Mutating a minibinder against a DUF6891 domain-containing protein

The target is a bacterial DUF6891 domain-containing protein, possibly a single domain of it: MNDTDKYILDTIRTYVWSDFYDASDVLQVIDDILEDKADEAMLRSAVAPEFEKKAIAEASWPNETDCDRLDRAFDQLNENGIIALQNAGYTMSDGLSDVGEELQQRGRANAKGYCFYHGQDLERAVSGGGLMIAFGDLDDDKTAKTKIGSLVRDVFESHGFSTEWNGDPETRIGIPNIEWKRRKSR

The starting design is a 64-residue minibinder: MKTVLELLKELGVDASAEEIKAIFKFDEDYKELLKAIDSGSSADITAAKLRRYKKAFKLARRRK

The two are predicted to dock like this:
């Protein structure tokens, strides 16, 4: 198994265990990142067994996981005037674009800020490296941005998460101890 | 010496400097890439970094 195969296989595992992607989605990701040196047949054949491993593991998880608490924190933020998006694209630019689209749909009068994590953040979290949350206000005002950061941090803490943030509106809020156990919804 | 854009094109990233900058302009982790594009130098760009940049480009949503 060469380094290219290991890299792609790690991506397959991460995406399966994230629970944001079904089998056809993971096969599309393989298509997107495949390289000439890769063993395509082996990589495609690894997808279904990995979903089976995850399905078996789900039975051993607690009834309520950190991912369930995370979902409720995001719901609370959305209910309180924050455009709060999970797995928003793959980059910061993607996440900011998704926020802009949501703002247009909801109307600017109905939102005071945003937060999100994107696909690179998801990959890190699934791999046990913690979750990073981007946030901001809608007027590019540092005082308002800092207030949004404090609100977002406080909501995550009220749902049982420890956070790491220095209070700087130009940094992101860390959730270092999240355990990524996200069940397939029925 | 090949530029970072030429190296990325060899890996299947067929994009202009402007397109790559638009995708990554707000990502702290890609500032090195953006500086390399501006300077035309690939001297500090490892093979592992190129694989990461290719993956991010392929998985990012492009607006144009």
């Amino acid at each position: 198994m060469n380094d290219t195969d290991k890299y792609i296989l790690d991506t397959i595992r991460t995406y399966v265990w994230s629970d944001f992607y079904d089998a056809s989605d993971v096969l599309q990701v393989i298509d997107d990142i495949l390289e000439d040196k890769a063993d395509e047949a082996m990589l495609r054949s690894a997808v279904a067994p990995e979903f089976e491993k995850k399905a078996i593991a789900e039975a051993s998880w607690p009834n309520e996981t950190d991912c369930d608490r995370l979902d409720r924190a995001f719901d609370q933020l959305n209910e309180n005037g924050i455009i709060a998006l999970q797995n928003a694209g793959y980059t910061m630019s993607d996440g900011l674009s998704d926020v802009g689209e949501e703002l247009q749909q909801r109307g600017r009068a109905n939102a005071k800020g945003y937060c999100f994590y994107h696909g690179q953040d998801l990959e890190r979290a699934v791999s046990g490296g913690g979750l990073m949350i981007a946030f901001g206000d809608l007027d590019d005002d540092k005082t308002a941005k800092t207030k949004i950061g404090s609100l977002v941090r406080d909501v995550f803490e009220s749902h049982g998460f420890s956070t790491e943030w220095n209070g700087d509106p130009e940094t992101r809020i860390g959730i270092p101890n999240i355990e990524w156990k996200r069940r397939k919804s029925r | 010496m090949k530029t970072v854009l030429e190296l990325l094109k060899e890996l299947g990233v067929d994009a202009s400097a402007e397109e790559i900058k638009a995708i990554f302009k707000f990502d702290e982790d890609y500032k090195e890439l953006l500086k390399a594009i501006d300077s035309g130098s690939s001297a500090d760009i490892t093979a592992a970094k190129l694989r990461r940049y290719k993956k991010a480009f392929k998985l990012a949503r492009r607006r144009k």

All structures here are computer models, and all effects on binding are predicted from them rather than measured.

Trial 1. Aspartate in place of Arg51, with serine in place of Arg61, appears highly detrimental to predicted binding. Both arginines lie in the binder's fourth helix. Arg51 rests against target Tyr7 and forms a salt bridge with Glu35, while Arg61 pairs with target Asp98 and hydrogen-bonds to Asp94 through its backbone. Neither replacement keeps a stable contact, and the binder shifts. Losing positive charge beside these acidic residues is a likely cause. The starting sequence remains the working design.

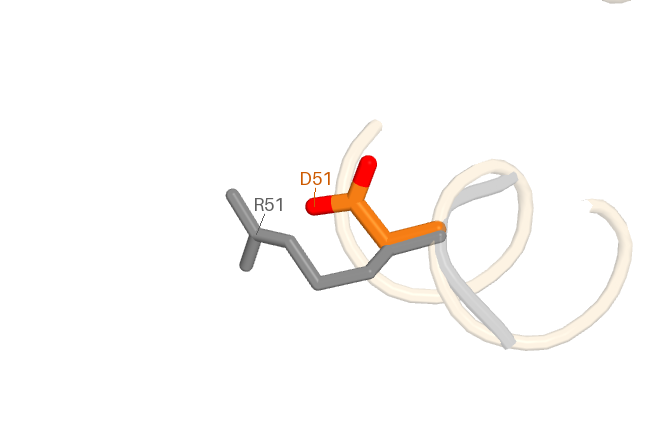
Aspartate in place of Arg51, with the old binder overlaid on the new pose, the old side chain gray and the new orange; target residues, blue in close-ups, are too distant to be drawn here. Throughout, dashed lines are the polar contacts of just the one model drawn; the text counts only contacts that most of the models share.

Trial 2. Think of valine in place of Lys54, with glutamate in place of Lys55, as a large predicted downgrade. In the fourth helix, Lys54 hydrogen-bonds to the backbone of target Leu34, which valine's side chain cannot do. Glu55 retains the lysine's contacts with target Tyr7 and Thr11 but gives up Ile33 and the salt bridge to Glu123. Either mutation could be responsible, and neither is kept.

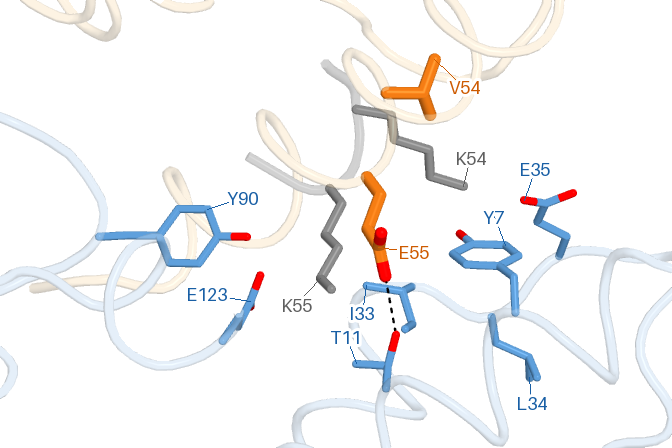
Valine in place of Lys54 and glutamate in place of Lys55, with target Tyr7, Thr11, Ile33, Leu34 and Glu123.

Trial 3. Relative to the working design, a binder with glutamate in place of Asp27 and glutamine in place of Lys55 is predicted to bind far worse. Asp27, in a loop, lies against target Thr91 and Met92 and hydrogen-bonds to the Met92 backbone. The longer glutamate keeps that bond and reaches target His118, but loses the close packing. Gln55 still touches target Tyr7 and Ile33 but lacks the lysine's polar links. The binder shifts, and both mutations are dropped.

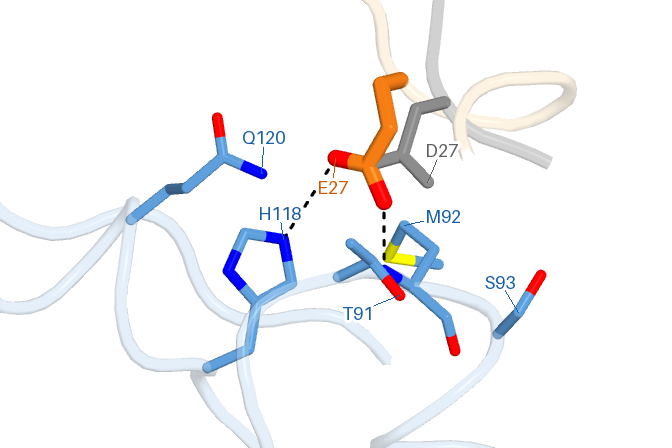
Glutamate in place of Asp27, with target Thr91, Met92 and His118.

Trial 4. Tyrosine in place of Arg61 is a predicted loss for binding. The salt bridge to target Asp98 and the backbone bond to Asp94 disappear, and the ring finds no lasting partner. New contacts elsewhere, including one between binder Lys64 and target Asp94, evidently do not compensate. This acidic patch seems to suit a positive side chain, and Arg61 stays.

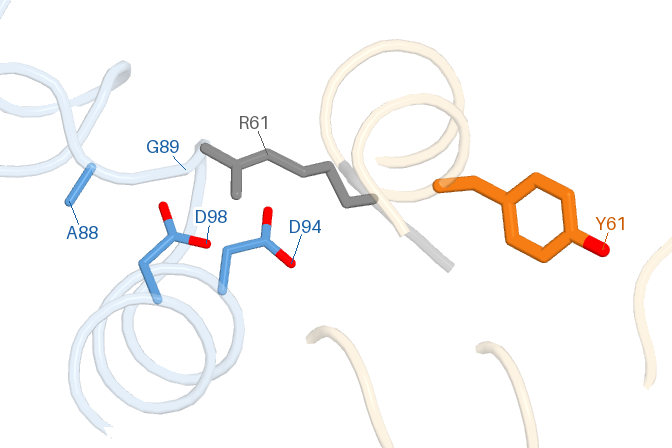
Tyrosine in place of Arg61, with target Asp94 and Asp98.

Trial 5. The binder with glutamine in place of Lys58 is expected to bind less avidly than the working design. Both side chains lie against target Asp32 from the fourth helix, so the contacts do not explain the decline. Lysine may benefit from attraction to the aspartate even without a salt bridge, and it is retained.

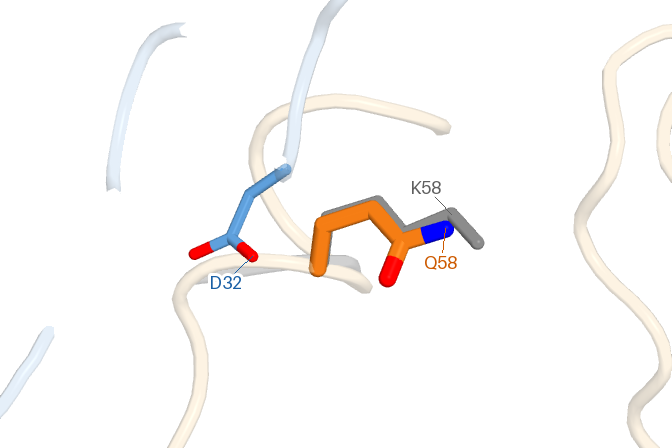
Glutamine in place of Lys58, with target Asp32.

Trial 6. Glutamine in place of Asp27 appears detrimental to modelled binding. It preserves both the packing against target Thr91 and Met92 and the hydrogen bond to the Met92 backbone, leaving no obvious cause. Since glutamine, like glutamate, is longer than aspartate, the loop may prefer a short side chain. Asp27 stays.

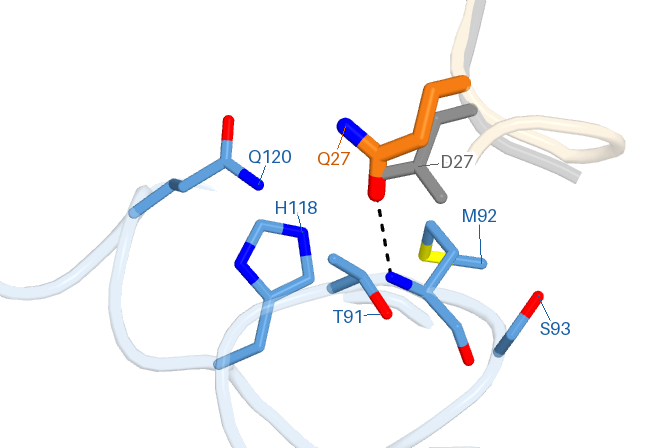
Glutamine in place of Asp27, with target Thr91 and Met92.

Trial 7. Think of aspartate in place of Phe26, with alanine in place of Lys55, as a severe downgrade to predicted binding. The loop residue Phe26 normally lies against target Ser93 and Leu96, while Lys55 reaches Tyr7, Thr11, Ile33 and Glu123. The mutant cannot be placed reliably on the target, so its contacts are unknown. Weakening two separate patches at once may be too costly, and the pair is discarded.

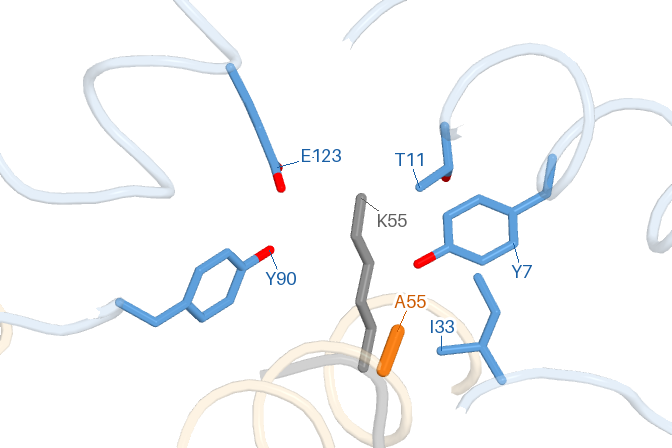
Alanine in place of Lys55, with target Tyr7, Thr11, Ile33 and Glu123.

Trial 8. Relative to the working design, a binder with arginine in place of Leu59 is predicted to bind about the same. Leucine, in the fourth helix, touches target Tyr90. Arginine keeps this contact, extends to Val29 and forms a salt bridge with Asp32, while binder Ala22 loses its backbone bond to target Ser93. The cost of drawing a charged group out of water may offset the gains. Leu59 stays.

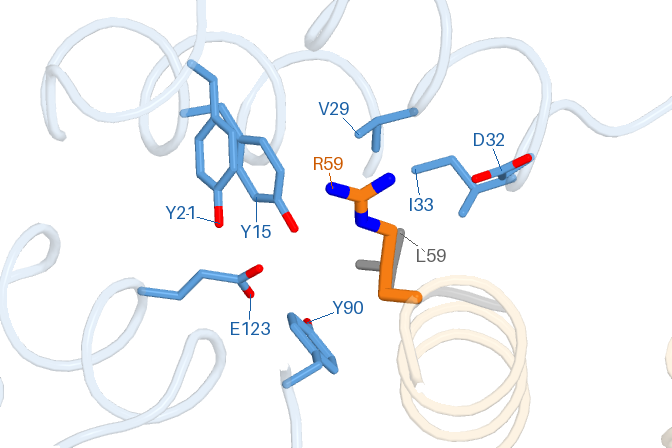
Arginine in place of Leu59, with target Val29, Asp32 and Tyr90.

Trial 9. Lysine in place of Arg52 is computed to be roughly binding-neutral. Both residues only graze target Tyr7 from the fourth helix, and both are long and positive, so little changes at the interface. The working design keeps its arginine.

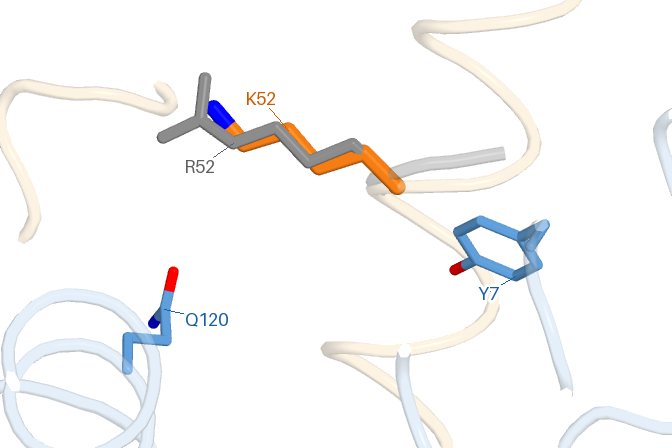
Lysine in place of Arg52, with target Tyr7 and Gln120.

Trial 10. The binder with aspartate in place of Phe26 and leucine in place of Arg61 is expected to bind less avidly than the working design. Asp26 hydrogen-bonds to target Ser93 and still touches Leu96, but Leu61 loses the links to target Asp94 and Asp98. Replacing Arg61 alone was already unfavorable in trial 4, so the decline need not come from Asp26. Neither mutation is kept.

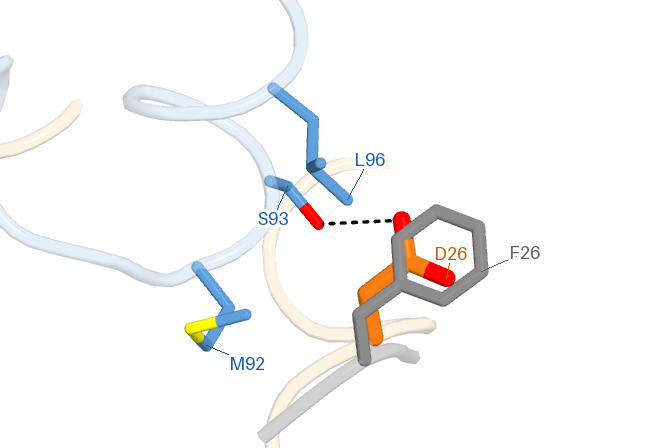
Aspartate in place of Phe26, with target Met92, Ser93 and Leu96.

Trial 11. Lysine in place of Arg51, with valine in place of Ala60, appears largely inconsequential for predicted binding. Lys51 preserves the contacts with target Tyr7 and Glu35 and adds a hydrogen bond to Thr4, but approaches the like-charged Lys37. Further along the helix, Val60 presses against target Asp94, which alanine only brushes, and binder Arg61 loses its backbone bond to that residue. Gains and losses may cancel, and the working design is unchanged.

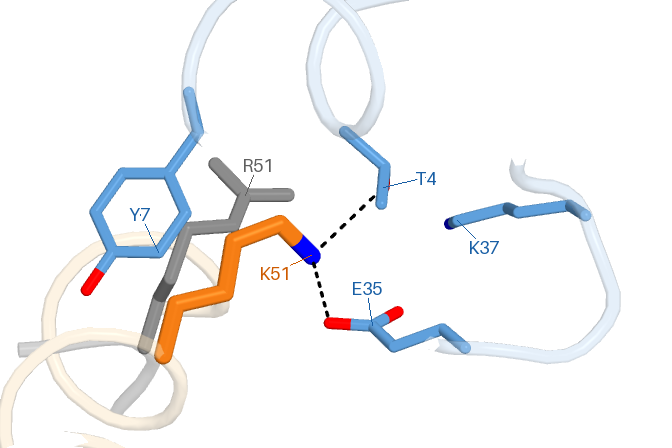
Lysine in place of Arg51, with target Thr4, Tyr7, Glu35 and Lys37.

Trial 12. Think of histidine in place of Lys55, with isoleucine in place of Leu59, as a predicted upgrade. His55 gives up the salt bridge to target Glu123, but hydrogen-bonds to Tyr7 and fits against Tyr7, Thr11 and Ile33. The branched Ile59 adds target Val29 to the existing Tyr90 contact. Meanwhile, binder Arg52 takes over Glu123 and hydrogen-bonds to target Tyr90 and Gln120, although binder Ala22 and Ile23 lose their backbone bonds to target Ser93. A closer fit of the fourth helix may explain the gain, which cannot be assigned to either mutation alone. Both enter the working design.

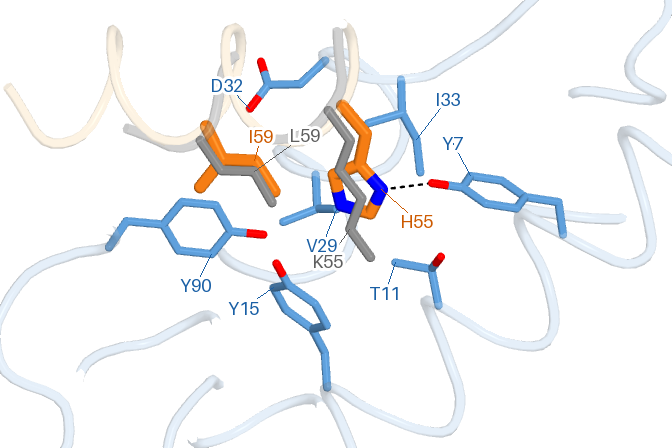
Histidine in place of Lys55 and isoleucine in place of Leu59, with target Tyr7, Thr11, Val29, Ile33 and Tyr90.

Trial 13. Relative to the new working design, a binder with phenylalanine in place of Arg52 is predicted to bind far worse. The ring cannot reproduce arginine's polar links to target Tyr90, Gln120 and Glu123. It holds no consistent contact, and the binder adopts a different pose. A rigid, nonpolar group seems ill suited here, where flexible, charged lysine was tolerated. Arg52 stays.

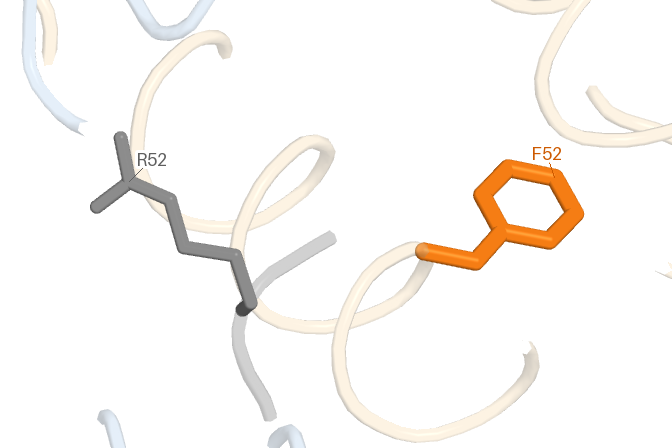
Phenylalanine in place of Arg52, with the old binder overlaid on the new pose and no target residue near enough to be drawn.

Trial 14. Isoleucine in place of Asp27 is a large predicted loss for binding. Aspartate fits against target Thr91 and Met92 and bonds to the Met92 backbone, whereas the mutant yields no trustworthy pose. Isoleucine's side chain cannot accept a hydrogen bond, and its branching may distort the loop. With the earlier substitutions, this suggests a need for both small size and polarity. Asp27 is retained.

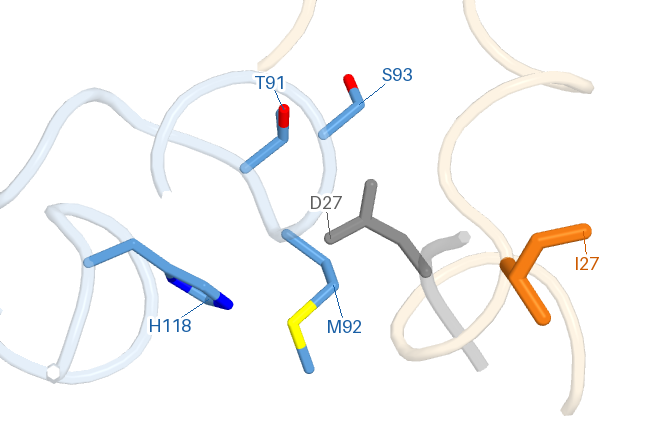
Isoleucine in place of Asp27, with target Thr91, Met92, Ser93 and His118.

Trial 15. The binder with aspartate in place of His55 is expected to bind more avidly than the working design. Asp55 keeps the hydrogen bond to target Tyr7 and the packing against Tyr7 and Ile33, though it no longer touches Thr11. Binder Ile59 now also reaches target Asp32 and Ile33, and binder Lys54 pairs with target Glu35. The smaller side chain may let the helix settle closer to these residues. Binder Arg52 loses its polar links, so those links alone probably do not explain trial 13. Asp55 is carried forward.

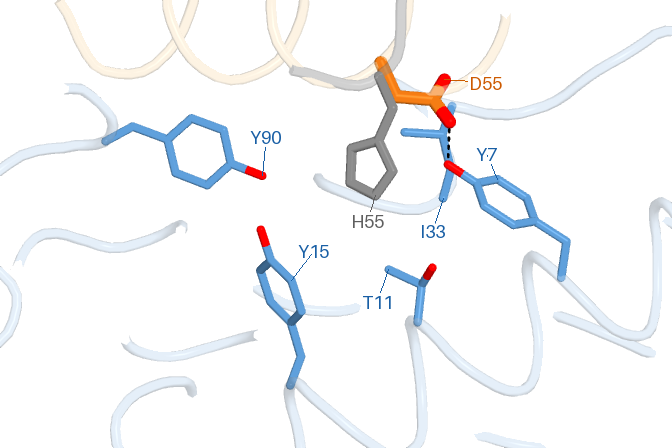
Aspartate in place of His55, with target Tyr7, Thr11 and Ile33.

The best design overall has aspartate in place of Lys55 and isoleucine in place of Leu59. Its interface is modelled with confidence, and it is predicted to bind better than the starting design: MKTVLELLKELGVDASAEEIKAIFKFDEDYKELLKAIDSGSSADITAAKLRRYKDAFKIARRRK

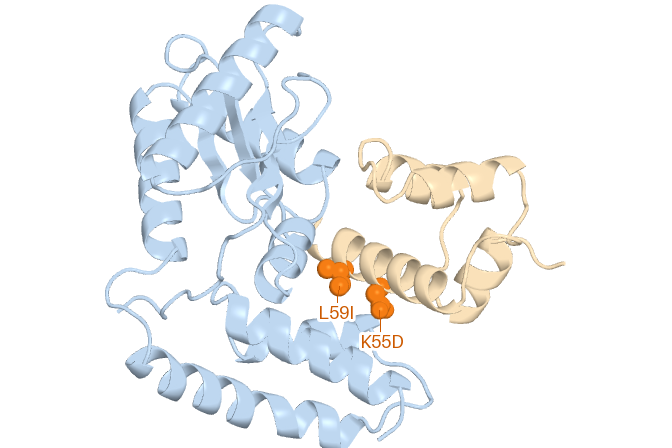
The final complex, with the target pale blue, the binder pale orange and the side chains that differ from the start shown as orange spheres.

The predictions favor a binder that holds two regions of this target. In the first, binder Phe24, Phe26 and Asp27 cover target Thr91, Met92, Ser93 and Leu96, while binder Asp29 and Tyr30 meet target Arg124 and Gln120, respectively. Position 27 does best with a short, polar aspartate bonded to the Met92 backbone. Longer or nonpolar replacements are disfavored.

In the second, the fourth helix does best with a compact hydrogen-bonding residue at position 55, against target Tyr7 and Ile33, and with isoleucine at 59, against Val29, Ile33 and Tyr90. Positive side chains surround them: Arg51 and Lys54 face target Glu35, and Lys58 and Arg62 face target Asp32. The predictions argue against removing the charge at 58 or 61, although Arg61 has no stable contact in the final model, and against a bulky nonpolar ring at 52. Positive charge is not favored everywhere, since arginine at 59 brings no clear gain and the best residue found at 55 is acidic.